# Tuning a minibinder against a COQ10 START domain protein

The target is a coenzyme Q-binding protein COQ10 START domain-containing protein from the Terrabacteria group.

Target sequence: MPKSEASVTIDAPMEKIFDAVADQEKAAQYHASGVLTAVNGKPDEVGSSADFDYRVVVGMTVHAKLTVLEVDKPRRLVLEMSGTMPGEWTWNLEQEGQAVKVNFTIDYRVPGGILGKIANQLFLGRINQGNLETTLRGLKVYCET

Starting minibinder: MSLGAEYFLFSFNNMIDDAPKTQMIRELVKFLKKGGKFSKDDEKGLVDFVKRNLKKPYPKELKDALNEFLRLIAEQNS

Predicted complex (target, then binder):
């Protein structure tokens, strides 16, 4: 099962960071290549959702719906990603001295059996990891300014 | 074609280096050698894709893999 994962250390209050990952209108300001198209429900409520169109690379857009599955504010957020590339997003925040360590994990399935698996192993997996890392850098800038 | 086939073709076409392209095709060949089969729609799309790429100035290793794919598909359908 393919997985993208990275961590960043952010010099901001944990509550500010959590609000930035839970509120998809805020997330739209820092997500790499993501365009928010709909919001349903309140941030950080189980069952609330947001729709995004992600340009993975030029010529490939993934349509995703993110639905909140689990909230342990301000330390943990889990979302289901449904649509083109189904998966699960996990945010974990941990106070480390004056700063917060933010871990972001996306577990996903590439549709299409063997053909999708080959594409991910040899190409798409690296692109997805890079996009996740770029998103974390954007979150850091967003929260620290 | 299926989303998997679209992802495969997209990935191949966006690689810069010929070595990873060769490896992608070798994985198809490996799947076929183990008795794997594609849906009719995916097979048609992959065959057309491989024939187009045989016209490109690719290294021998990649051309050999592309031709082996076609040979194995023809064998399955005989």
């Amino acid at each position: 099962m393919p997985k993208s994962e990275a961590s960043v250390t952010i010099d901001a209050p944990m509550e500010k960071i959590f609000d930035a990952v839970a509120d998809q209108e805020k997330a739209a300001q820092y997500h790499a290549s993501g365009v928010l198209t709909a919001v349903n429900g309140k941030p950080d409520e189980v069952g609330s959702s947001a729709d995004f169109d992600y340009r993975v690379v030029v010529g490939m857009t993934v349509h995703a719906k993110l639905t909140v599955l689990e909230v342990d504010k301000p330390r943990r957020l889990v979302l289901e990603m449904s649509g083109t590339m189904p998966g699960e997003w996990t945010w974990n925040l941990e106070q480390e001295g004056q700063a917060v360590k933010v871990n972001f994990t996306i577990d996903y399935r590439v549709p299409g059996g063997i053909l999708g698996k080959i594409a991910n192993q040899l190409f798409l997996g690296r692109i997805n990891q890079g996009n996740l890392e770029t998103t974390l850098r954007g979150l850091k800038v967003y929260c620290e300014t | 074609m299926s989303l998997g086939a679209e992802y495969f073709l997209f990935s191949f076409n966006n690689m810069i280096d010929d070595a990873p392209k060769t490896q992608m095709i070798r994985e198809l060949v490996k799947f076929l050698k183990k008795g794997g089969k594609f849906s009719k729609d995916d097979e048609k799309g992959l065959v057309d894709f491989v024939k187009r790429n045989l016209k490109k100035p690719y290294p021998k290793e990649l051309k050999d893999a592309l031709n082996e794919f076609l040979r194995l598909i023809a064998e399955q359908n005989s």

Nothing here has been tested at the bench: all structures and effects on binding are computed predictions.

## The binder's first two helices

Is Y7N something I'd regret ordering? Not really; predicted binding is about the same. In the binder's first helix, Y7 lies against the target's M60, M85, V110, P111 and L124, while asparagine keeps only L124. Shedding so much contact at no clear cost suggests that tyrosine is an imperfect fit for this greasy patch.

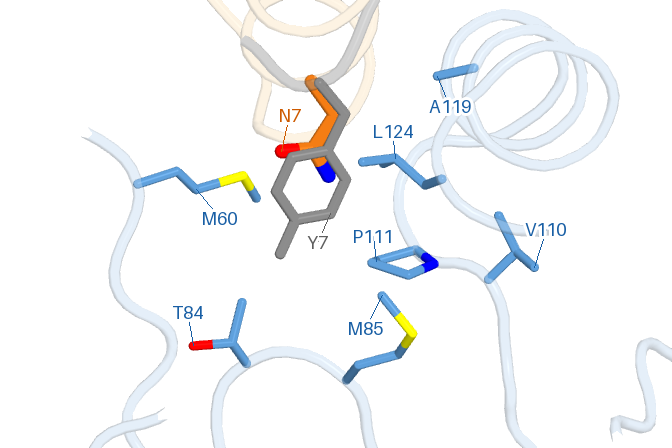
Y7N near target M60, M85, P111 and L124, with the old side chain gray, the new one orange and target residues blue. Throughout, dashed lines are the polar contacts of just the one model drawn; a bond that most other predictions lack is treated as absent in the text.

Would the binder bind better or worse after P20Q? Neither, it is expected to be similar. The proline, in the second helix, grazes target L122, and glutamine grazes R126 instead. One marginal contact replaces another, and the starting design remains the current lead.

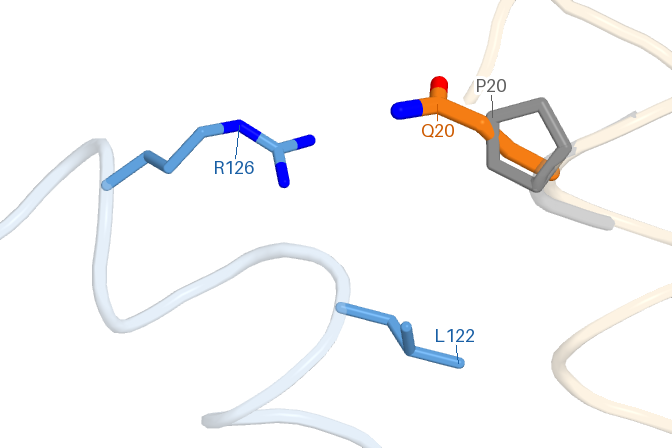
P20Q beside target L122 and R126.

Would Y7M disrupt binding? No, it greatly enhances predicted binding. Methionine keeps the target's P111 and L124, lets go of M60, M85 and V110, and reaches G116. A slim, flexible, nonpolar chain may settle against that glycine in a way that neither a bulky ring nor a short amide can. This candidate becomes the current lead.

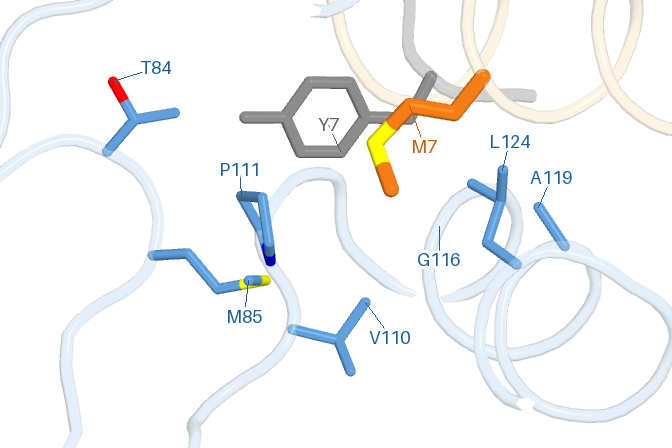
Y7M among target P111, G116 and L124.

Do F10A, P20L and L62D together give better affinity than the current lead has? Yes, modelled affinity is better, and all three carry forward. Binder F10 rests on target V57 and L124, whereas alanine only skims V57 and M60. Leucine at 20 adds a faint touch of target R126 to that of L122, and position 62, in the fourth helix, has no lasting contact either way.

Meanwhile, binder N14 gains contact with target V57 and a hydrogen bond to the backbone of V58. Removing the ring may let that stretch come closer, but no single change can take the credit.

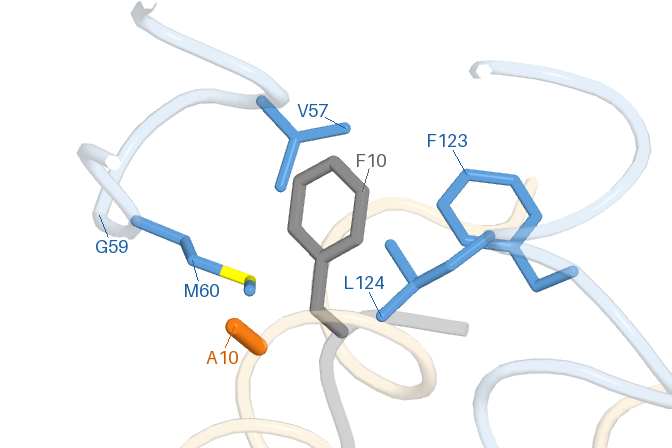
F10A near target V57, M60 and L124.

## Around the target's L115 and I118

Which way does binding move with D42I? Sharply downward, in the prediction. The aspartate, in the binder's third helix, just brushes target L115, and with isoleucine the binder can no longer be placed reliably. A greasy residue beside a leucine sounds reasonable, and so faint a contact doesn't explain the loss.

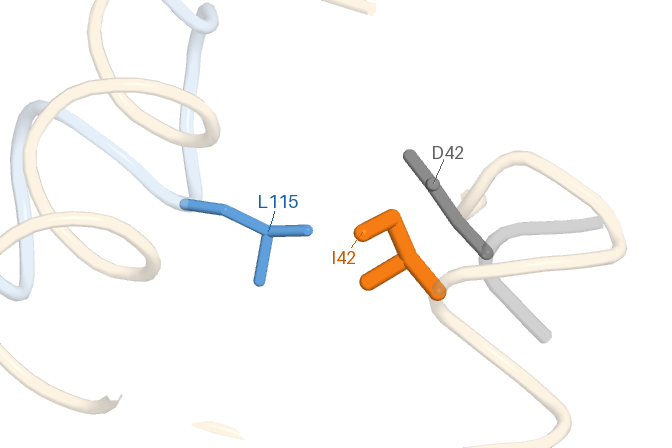
D42I laid onto the earlier design's pose, beside target L115.

Would I regret ordering E6K? Not really; computed binding is essentially unchanged. Neither glutamate nor lysine at this first-helix position holds on to the target, which probably explains why reversing the charge matters so little. The current lead keeps E6.

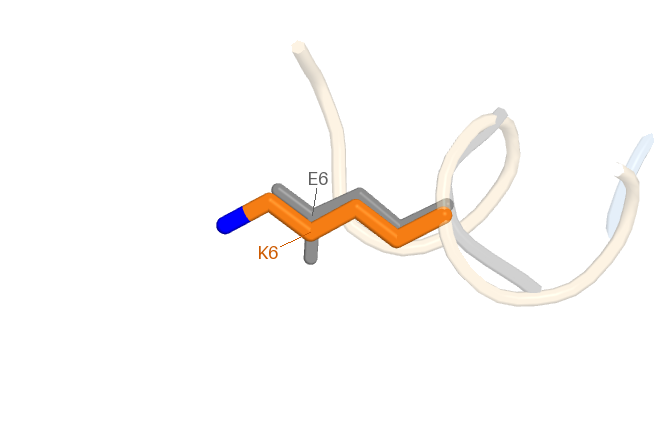
E6K, with no target residue close enough to draw.

Is binding better or worse after L20F, E27N and L46M? Much worse, the model predicts. Phenylalanine at 20 leans on target R126 and gives up the light touch on L122. Binder positions 27 and 46 still meet target I118 and L115, respectively, and binder N14 adds packing against target V58. These contacts offer no clear cause, and the changes can't be judged separately.

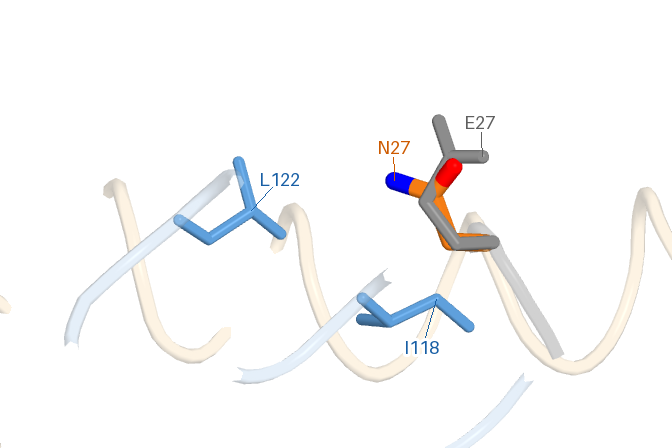
E27N beside target I118 and L122.

## The first helix and its neighbors

Would L3A disrupt binding? Yes, predicted binding weakens. Near the start of the first helix, L3 spans the target's loop residues T84 and P111, but alanine reaches only P111. Binder M7 also trades target G116 for M85. Leucine's length seems to help seat this end of the helix.

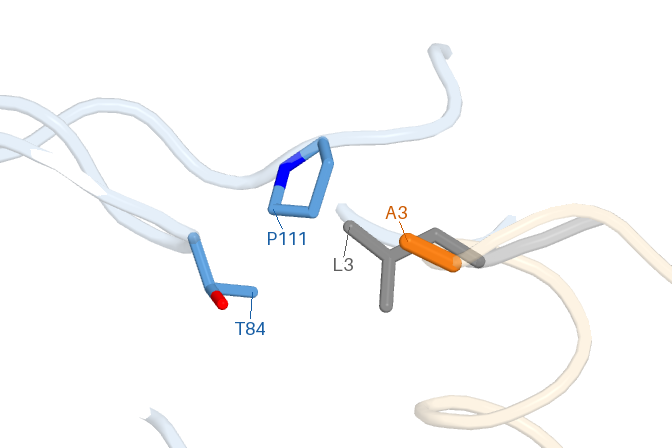
L3A next to target T84 and P111.

Does F8R offer better affinity than the current lead? No, computed affinity is far poorer. Binder F8 presses against L115 and I118 on a target helix, and the arginine candidate finds no dependable binding arrangement. The likely trouble is burying a charge against purely hydrocarbon side chains.

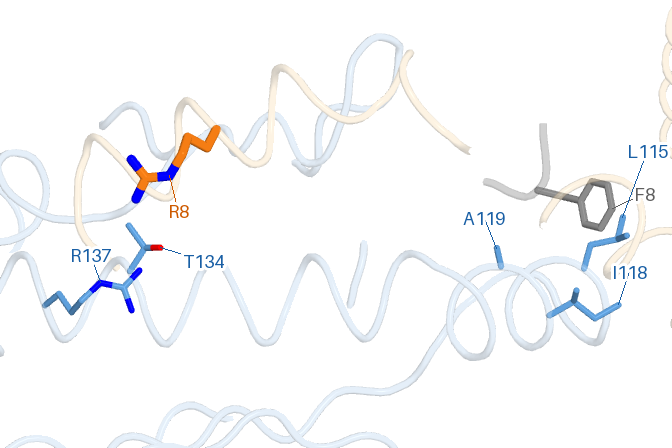
F8R laid onto the earlier design's pose, near target L115, I118 and A119.

In which direction does F31V shift binding? Neither, to judge by the prediction. Valine preserves the second helix's contact with target I114, although binder M24 loses target I118 and binder L46 loses target L115. A smaller nonpolar group appears sufficient here, but the current lead keeps F31.

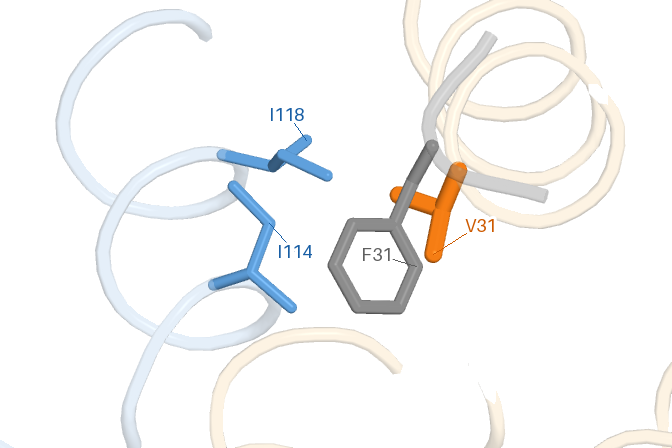
F31V beside target I114 and I118.

Is N14D an order I'd regret? Probably; predicted binding gets far worse. Binder N14 sits against target V57 and F123 and hydrogen bonds to the V58 backbone. Aspartate has nearly the same shape, but it is charged and lacks the amide's hydrogen bond donor. Either difference could matter, though the candidate's placement is too uncertain to tell.

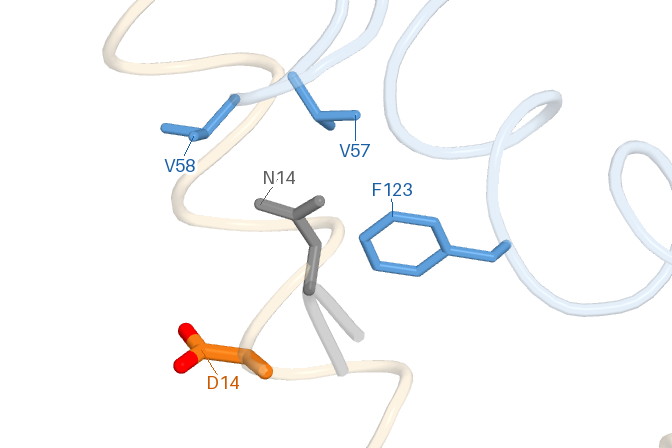
N14D laid onto the earlier design's pose, near target V57, V58 and F123.

## Facing the target's P111 to L124 stretch

Would the binder do better or worse with A5L? Better, according to the model. The first-helix alanine hardly reaches target L115, while leucine packs against it, and binder D42 closes in on L115 too. Fuller burial of that hydrophobic side chain plausibly explains the gain. This candidate is now the current lead.

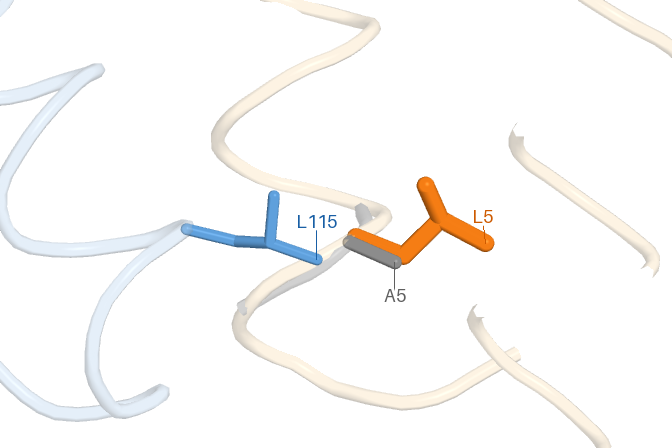
A5L next to target L115.

Would M24I disrupt binding? Yes, the predicted disruption is severe. From the second helix, M24 lies across target I118 and L122, and the isoleucine candidate yields no trustworthy complex. Both residues are nonpolar, so shape is the likelier issue: isoleucine is shorter and branches close to the backbone.

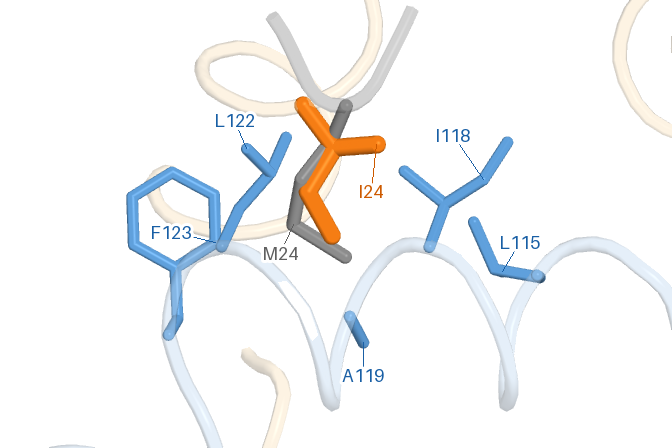
M24I near target I118 and L122.

Do L3H, G4N and L20K improve on the current lead's affinity? No, expected affinity is far poorer. Histidine at 3 keeps target T84 but loses P111, and lysine at 20 grazes L122 but no longer R126. Binder G4 lightly touches target G112, L115 and G116, whereas asparagine meets P111 and hydrogen bonds to the G112 backbone. Crowding at this close approach is possible, but any of the changes could contribute.

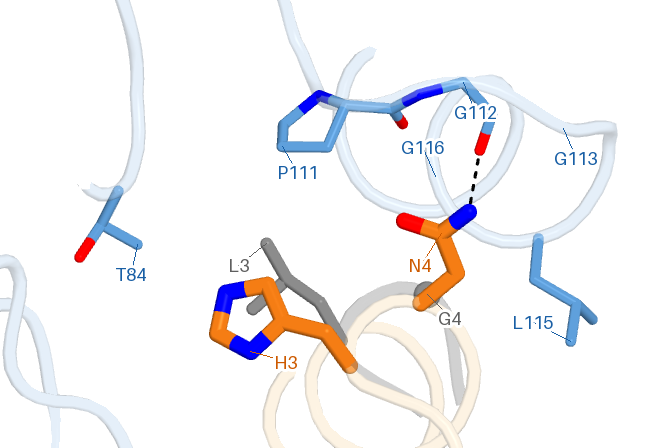
G4N and L3H near target T84, P111 and G112.

Which way does binding go with M7L, A10F and M15I? Downward: modelled binding deteriorates. Leucine at 7 retains target P111 and L124 but loses M60 and G116. Phenylalanine at 10 engages target V57, V58 and F123, while isoleucine at loop position 15 keeps F123 and drops L122.

Binder L3 also loses target T84, and binder N14 loses target V57 and its bond to V58. That fits the idea that a ring at 10 competes with N14, without isolating it as the cause.

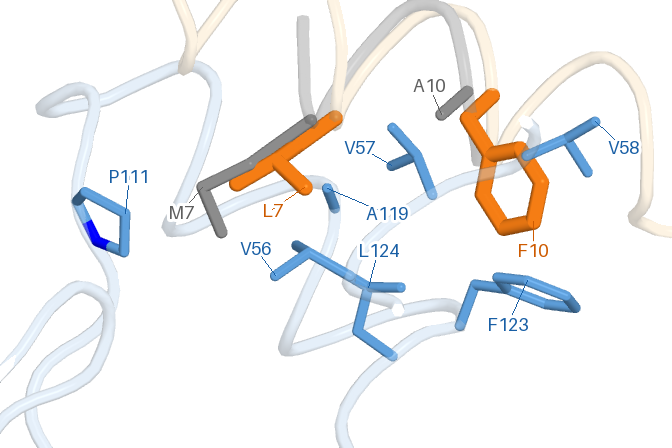
M7L and A10F among target V57, V58, P111, F123 and L124.

Would ordering E27R be cause for regret? Not really; predicted binding holds steady. Arginine keeps the glutamate's contact with target I118, and adds L122 and a hydrogen bond to Q121. The cost of pinning down a flexible side chain may offset those gains. The current lead keeps E27.

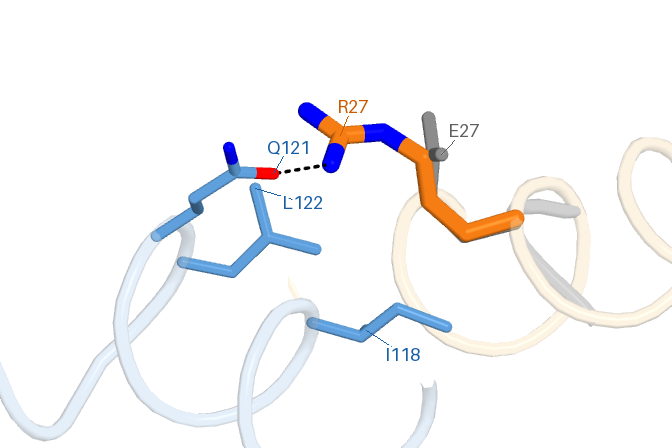
E27R beside target I118, Q121 and L122.

Does the binder bind better or worse after G4Q? Far worse, by the model's account. Where glycine only skims target G112, L115 and G116, glutamine presses on G113 and L115 and hydrogen bonds to the backbone of I114 and L115. The added contacts don't explain the drop, but perhaps the helix needs glycine's small size to sit snugly.

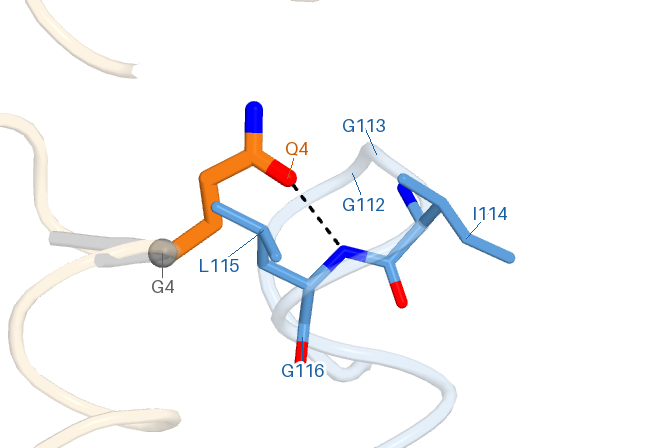
G4Q beside target G112 through G116.

## What this target wants

The best design is the A5L candidate, which also carries Y7M, F10A, P20L and L62D. It is predicted to bind far better than the start, with a confidently modelled interface.

Final sequence: MSLGLEMFLASFNNMIDDALKTQMIRELVKFLKKGGKFSKDDEKGLVDFVKRNLKKPYPKEDKDALNEFLRLIAEQNS

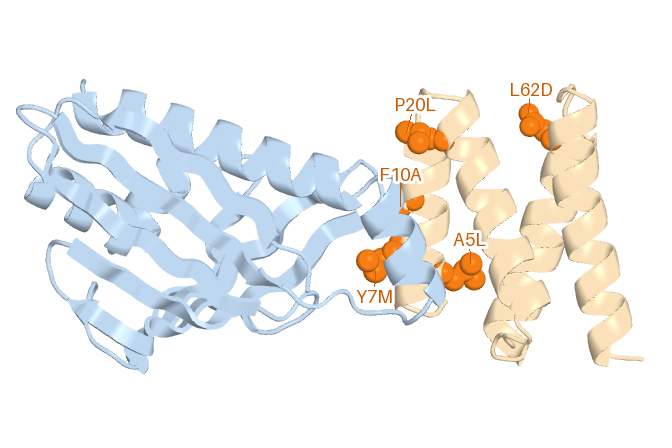
The final complex, with the target pale blue, the binder pale orange and side chains that differ from the start as orange spheres.

The predictions favor a largely hydrophobic grip on the target's P111 to L124 stretch. On the binder, that means leucine's reach at 3 and 5, flexible methionines at 7 and 24, and phenylalanine at 8. Binder S11 and M15 cover target F123, binder F38 and L46 help surround target L115, and position 31 accepts a smaller nonpolar residue. The key polar residue appears to be binder N14, a neutral amide bonded to the target's V58 backbone, perhaps helped by a small residue at 10.

The same predictions argue against charge at binder positions 8 and 14, isoleucine at 24 or 42, and larger polar residues in place of G4. Extra hydrogen bonds alone bring no predicted gain at 4 or 27, so a close fit to the target's greasy surface looks like the better guide.